Q: What is the target?

A: It is a probable inosine/xanthosine triphosphatase from bacteria. The site spans helices, strands and neighbouring loops, mixing hydrophobic and charged side chains.

Q: Here is the target sequence: MRPGPTSDASDRERSPIFAVGSENPVKIASVLDAVRRFWPGARVVGVAMDSSVPAQPLSDHETRQGALARARGALDSVQQASHGVGLEGGVLDLGDEMWATAWVVVVSRDGRTGAGKTGQFALPAALAALVRQGAELGEADDLFFRCQGSKRREGAIGLLSNGQLTRRRLYEHGVLFALLPFVRPELYAKTVASSDRRSGGQEAGRRPLRRRAPR

And here is the starting minibinder, 92 residues long: MPKVIVSGNALGDDKTLESYKDENGELKDDALEFLDDGLGDPDAVDDMTFDEFLRAADLDDPDNSPEYREMLEALYEEYRRERRREEERDRD

Predicted complex (target, then binder):
């Protein structure tokens, strides 16, 4: 027997609206690509946000806080949205290496949050030097790659990979990771409403684990 | 009070060409980045039809209204102009 009269709430949860704390089409596209893997009817709306962090975050903590602020600001700005999404790029300076990465934070109106970090990659030393001198990564990219004759605006990952990787794909993966608590909320709950989760002791040593000999 | 329009694509079907331009009337860098990403090779735009451009940029949708499609065509022509200008500046 199906559950009773929660169908309107269920329909909304099947076609959620995500407010993205940016009007940058690359970031909006990344969110849309990610959310539609789980909710094919999902929609997005990009919202301009004032920066709430310094120009170039230099740590995971600063970068994640920037993403959180954008997610909350977006959700507060769009009453129809059930979720807010923030994306923030940053660098990690390890002294002899500098790595680029990004954080994604998703928040919901009921106070839940999810976060994810994109893959990260090392920057060429000359590019890292420009960032250490105070250039933002975007400015450093422009200076560095124009000296190499490139006209691309895809950021370091696209330019270094000759277009095989893009910021859109990089961000999409971060969004997917941040969405996991909303895809499987029952598994992320602090008090798992586990009706009958006795598997820890139940079939231990009883189940025939028939492994085929690989030879 | 502006109505919040919920979009099924990255550019939003309620936007005008001016929303992608800066105060000087040139395309904003983030719009150029999005289009560059979709094409993979920005110089290829000179050899594309409008429909090929829409597919490359992930903007091809049979439900696009005629008005939105007109905006997209204006964006396509502006992107081509920006790319030709960049090429000319770099020929020195």
């Amino acid at each position: 027997m199906r559950p009773g009269p929660t169908s309107d709430a269920s329909d909304r949860e099947r076609s959620p609206i995500f407010a993205v704390g940016s009007e940058n089409p690359v970031k909006i596209a990344s969110v849309l690509d990610a959310v539609r893997r789980f909710w094919p009817g999902a929609r997005v709306v990009g919202v301009a946000m004032d920066s709430s962090v310094p120009a170039q975050p230099l740590s995971d903590h600063e970068t994640r806080q920037g993403a959180l602020a954008r997610a909350r600001g977006a959700l507060d700005s769009v009453q129809q949205a059930s979720h807010g999404v923030g994306l923030e790029g940053g660098v990690l300076d390890l002294g002899d290496e500098m790595w680029a990465t990004a954080w994604v934070v998703v928040v919901s109106r009921d106070g839940r949050t999810g976060a994810g970090k994109t893959g990260q990659f090392a920057l060429p030393a000359a590019l890292a030097a420009l960032v250490r001198q105070g250039a933002e990564l975007g400015e450093a990219d422009d200076l560095f790659f124009r000296c190499q004759g490139s006209k691309r605006r895809e950021g370091a990952i696209g330019l270094l990979s000759n277009g095989q990787l893009t910021r859109r794909r990089l961000y999409e993966h971060g969004v997917l990771f941040a969405l996991l608590p909303f895809v499987r909320p029952e598994l992320y709950a602090k008090t798992v409403a586990s009706s009958d989760r006795r598997s820890g002791g139940q079939e231990a040593g009883r189940r025939p684990l028939r492994r085929r000999a690989p030879r | 009070m502006p109505k919040v329009i919920v979009s099924g694509n990255a550019l939003g079907d309620d936007k005008t060409l001016e929303s992608y331009k800066d105060e000087n009337g040139e395309l904003k860098d983030d719009a150029l980045e999005f289009l560059d990403d979709g094409l993979g090779d920005p110089d290829a735009v000179d050899d594309m039809t409008f429909d090929e451009f829409l597919r490359a940029a992930d903007l091809d949708d049979p439900d696009n209204s005629p008005e939105y499609r007109e905006m997209l065509e204006a964006l396509y022509e502006e992107y081509r102009r920006e790319r030709r200008r960049e090429e000319e500046r770099d020929r020195d």

What kind of evidence is there for its variants?

A: Every structure and every effect on binding described here is computed, not measured.

Q: The first candidate is K3E, in the binder's N-terminal loop. What happens?

A: It is predicted to strengthen binding greatly. K3 has no stable partner, whereas E3 hydrogen bonds to target Q80, whose amide can donate to a carboxylate. Binder D29 also comes to rest against target R153. K3E is carried forward.

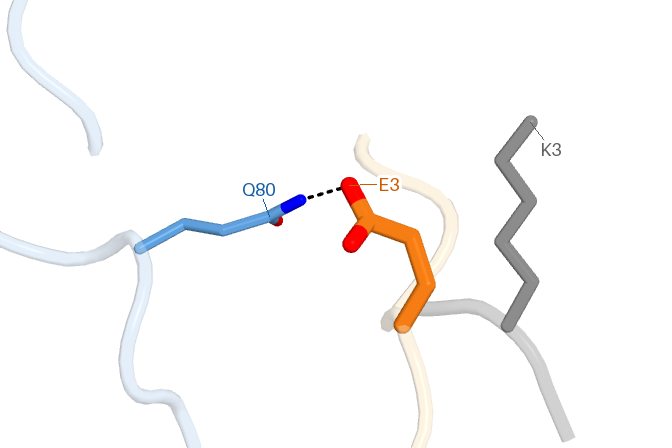
K3E beside target Q80, with the old side chain gray, the new one orange and the target blue. Dashes in these pictures mark polar contacts in a single prediction; the text goes by what most predictions agree on, which may be fewer bonds.

Q: What about adding S7W in that loop and A31V in helix 1?

A: The pair is expected to enhance affinity. W7 keeps serine's backbone hydrogen bond to target V44 and lays its broad ring against target I28, V44, V45 and G46. Binder V4 also gains contact with target V45. Position 31 only grazes target P25 either way, but neither replacement is tested alone, so the credit stays shared. Both join the best design so far.

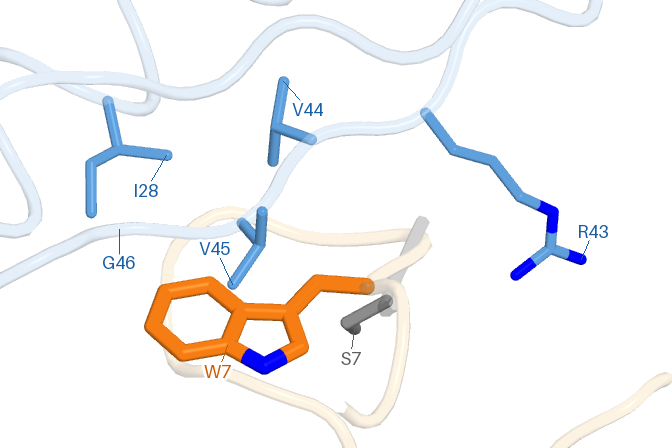
S7W with target I28 and R43 to G46.

Q: And A10V, further along the loop?

A: The modelled interaction gets much weaker. A10 nestles among target P25, I28 and A29, while valine reaches only A29. The binder shifts, gaining some helix 1 contacts but losing loop contacts with target I17, R43 and Q80. The space seems too tight for a branched side chain.

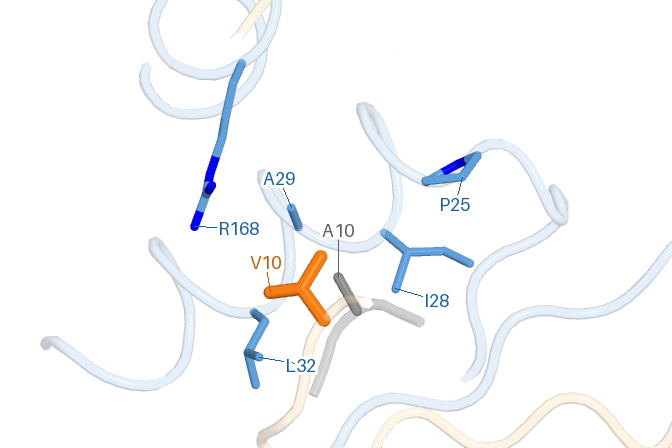
A10V among target P25, I28 and A29.

Q: How does W7V compare with the best design so far?

A: It is expected to reduce affinity sharply. Valine keeps neither tryptophan's packing nor the backbone hydrogen bond to target V44, and binder V4 and V6 lose contacts too. Hydrophobic character alone is apparently not enough here.

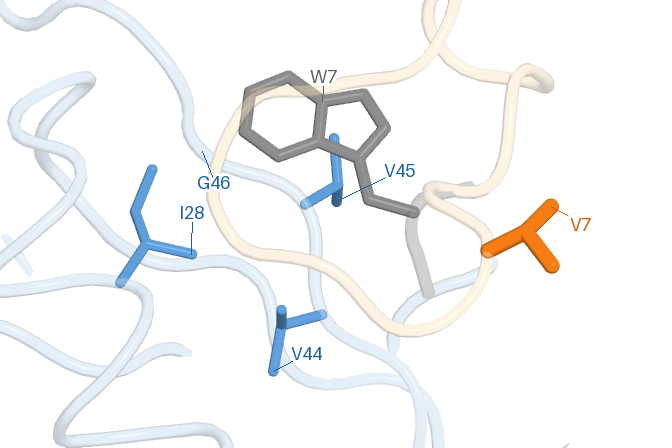
W7V with target I28, V44, V45 and G46.

Q: What does R83K do in binder helix 4?

A: It is predicted to weaken binding. R83 lies near the like charges of target K151 and R153, and lysine has no lasting contact. Easing that repulsion might be expected to help, so the contacts don't explain this result.

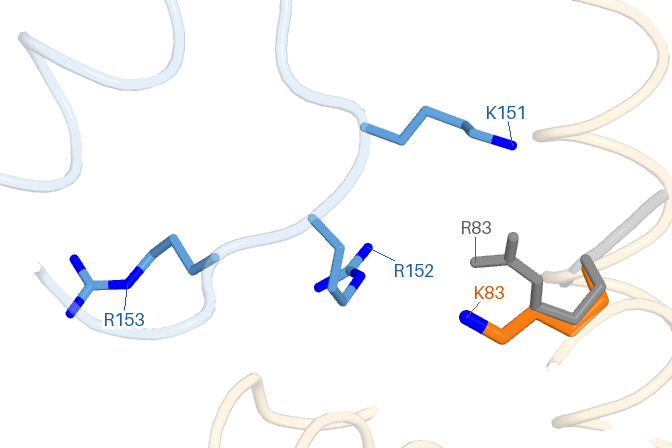
R83K near target K151, R152 and R153.

Q: And E33D, in binder helix 1?

A: The modelled interaction gets weaker. Both acids form a salt bridge with target R167, but only glutamate also lies against target V26, R153 and E154. Its extra methylene probably provides the reach.

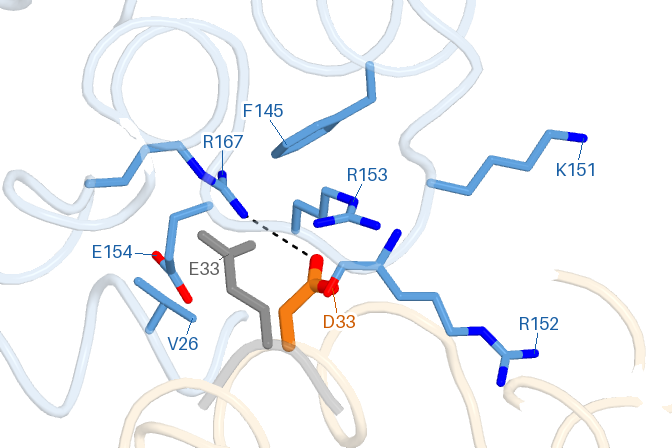
E33D with target V26, R153, E154 and R167.

Q: Back in the loop, what comes of V6F?

A: This replacement is expected to reduce affinity. V6 sits against target I17 and R43. Phenylalanine keeps I17 but trades R43 for Q80, and binder V4 loses its backbone hydrogen bond to that glutamine. The larger ring may disturb how the loop lies.

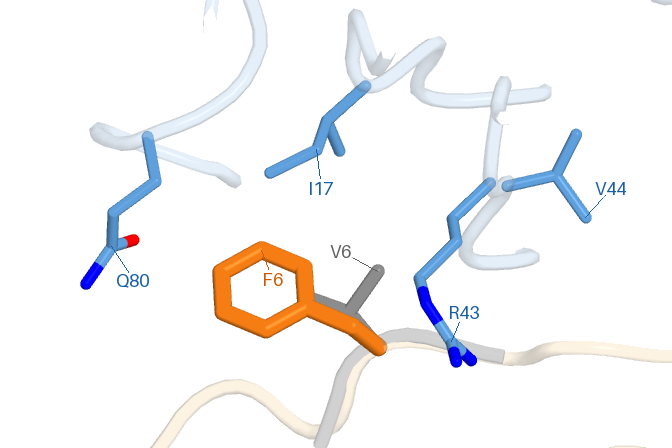
V6F with target I17, R43 and Q80.

Q: What about L32D in binder helix 1?

A: Binding is predicted to weaken greatly. Leucine rests against target R153, and with aspartate the binder cannot be placed reliably. An acid beside arginine looks attractive, but nonpolar contact with the arginine's long side chain may matter more.

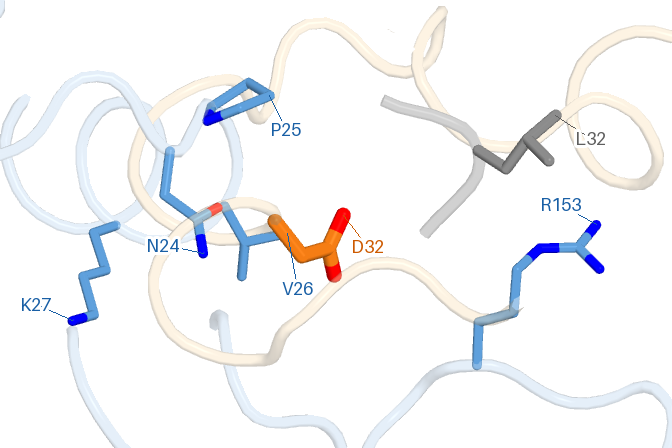
L32D overlaid on the earlier pose, near target V26 and R153.

Q: Suppose a candidate combines A10M in the loop with D36K in helix 1?

A: The modelled interaction becomes far weaker. Of alanine's three target partners, methionine keeps only P25. Binder D36 forms a salt bridge with target R153, whereas lysine merely brushes R153 and E154. The binder moves, and its W7 loses target I28 and the hydrogen bond to V44. Crowding and charge reversal could both contribute.

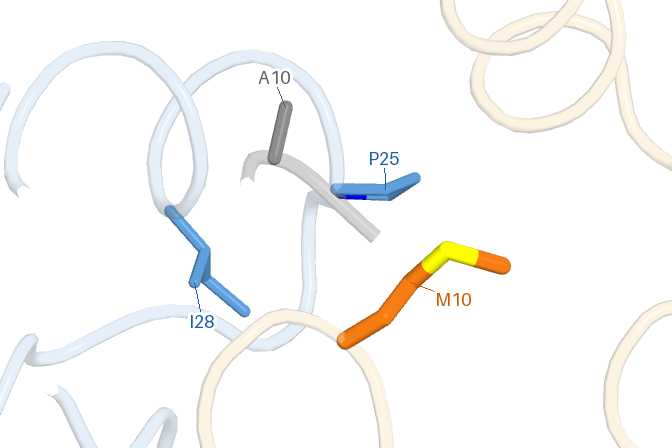
A10M near target P25 and I28, with the old binder overlaid on the new pose.

Q: How does E3W fare near the binder's N-terminus?

A: It is expected to reduce affinity substantially. In the best design so far, E3 only skims target Q80, and tryptophan finds no regular partner. So small a contact change doesn't account for so large an effect.

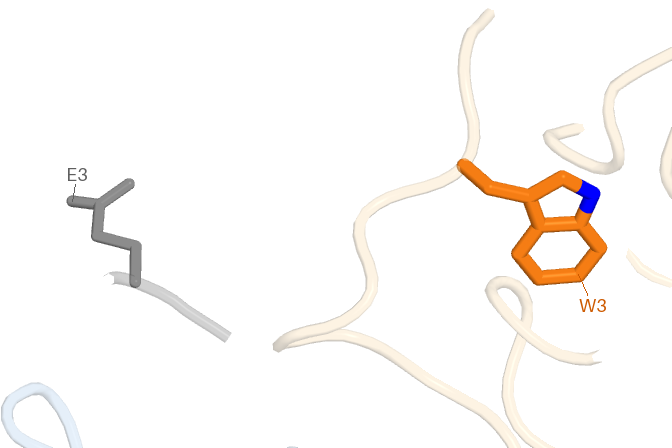
E3W, with the old binder overlaid on the new pose.

Q: And A10Q in the loop together with E33Y in helix 1?

A: Together they are predicted to weaken binding severely. No dependable arrangement emerges, so the new contacts are unknown. The candidate gives up both the small alanine beside target I28 and the acid paired with target R167, and their effects can't be separated.

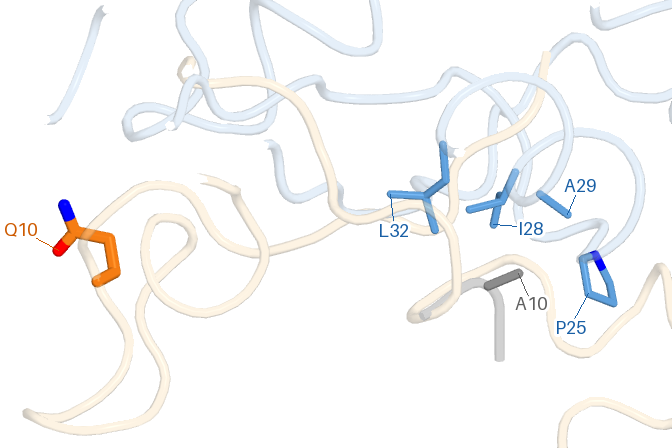
A10Q overlaid on the earlier pose, among target P25, I28 and A29.

Q: What happens with D30L in helix 1?

A: A large reduction in affinity is expected. Binder D30 sits against target N24 and P25, while the leucine variant has no trustworthy placement. A short polar side chain may suit this spot better.

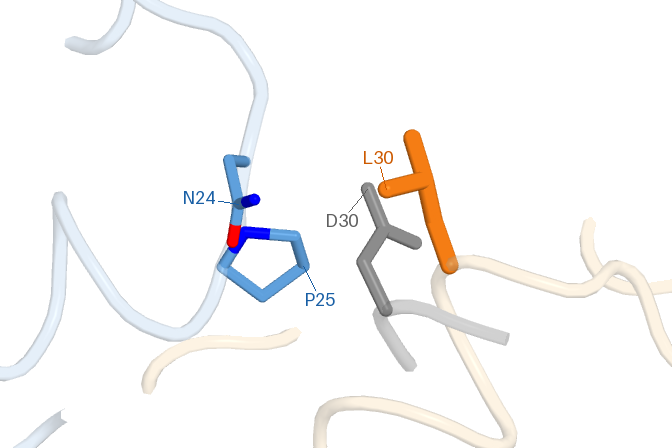
D30L beside target N24 and P25.

Q: How about I5F in the loop with E33M in helix 1?

A: The modelled interaction gets much weaker. I5 has a glancing contact with target V45, which phenylalanine lacks. Methionine lies against target V26, R153 and R167 but cannot form glutamate's salt bridge. Elsewhere, new contacts appear at target R152 and R153, and target K151 switches from binder D90 to D43. The lost charge may matter, though either replacement could be responsible.

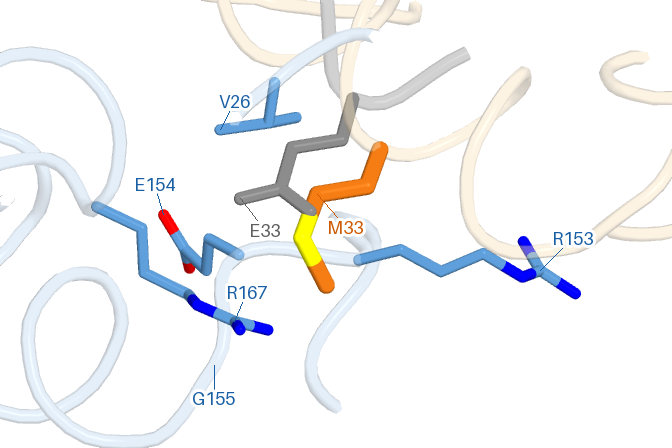
E33M with target V26, R153 and R167.

Q: What does L11V do in the loop?

A: It is predicted to weaken binding markedly. Leucine reaches target P25, and valine, presumably too short, does not. The binder shifts, and its V4 and V6 lose contacts with target V45, Q80 and I17.

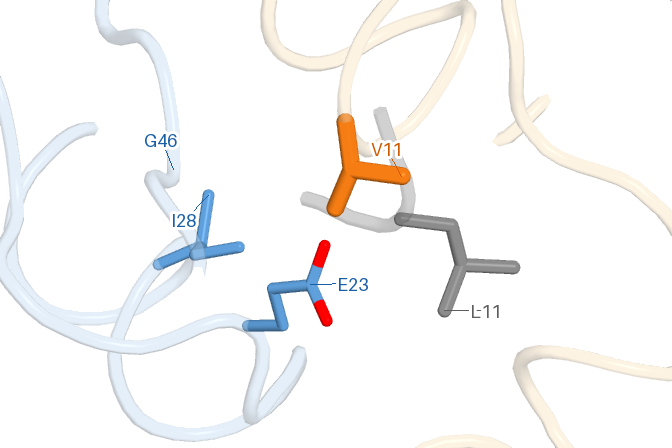
L11V with target E23, I28 and G46, the old binder overlaid on the new pose.

Q: And D37E in helix 1?

A: The modelled interaction gets stronger. Glutamate preserves aspartate's packing and salt bridge with target R168 and also reaches target T166, probably through its added length. This replacement is kept.

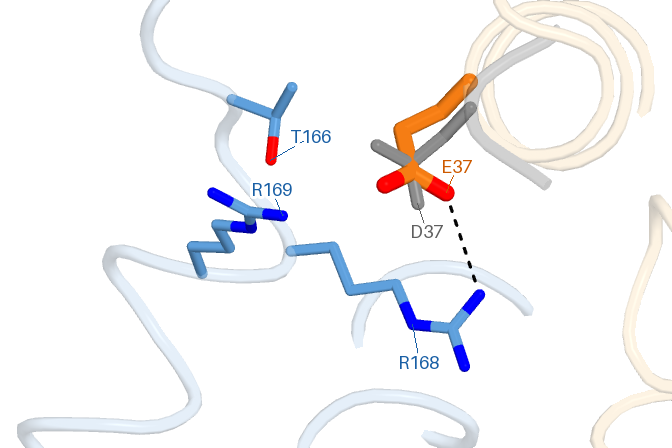
D37E with target T166, R168 and R169.

Q: Which candidate is best overall?

A: The one carrying K3E, S7W, A31V and D37E, which is predicted to bind far more strongly than the start. Its sequence is: MPEVIVWGNALGDDKTLESYKDENGELKDDVLEFLDEGLGDPDAVDDMTFDEFLRAADLDDPDNSPEYREMLEALYEEYRRERRREEERDRD

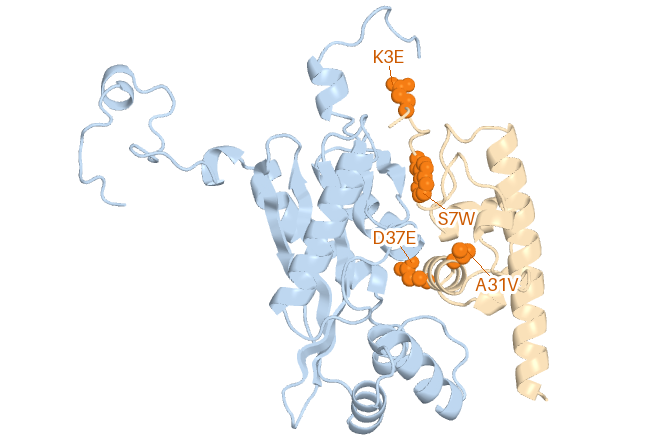
The final complex, with the target pale blue, the binder pale orange and the replaced side chains as orange spheres.

Q: So what does this target want from a binder?

A: The predictions favor a closely fitted binder loop: glutamate at 3 near target Q80, valines at 4 and 6 along the target's strands, and tryptophan at 7, backbone-paired with target V44. Around target P25, they favor a small alanine at binder position 10, leucine at 11 and aspartate at 30.

Along binder helix 1, they prefer leucine at 32 against target R153, and glutamate over aspartate at 33 and 37, facing target R167 and R168. They disfavor more bulk at binder positions 6 and 10, valine at 7 or 11, and swapping acid and leucine at 30 or 32. Tryptophan at 3 and lysine at 83 also fare worse, for reasons the contacts leave open.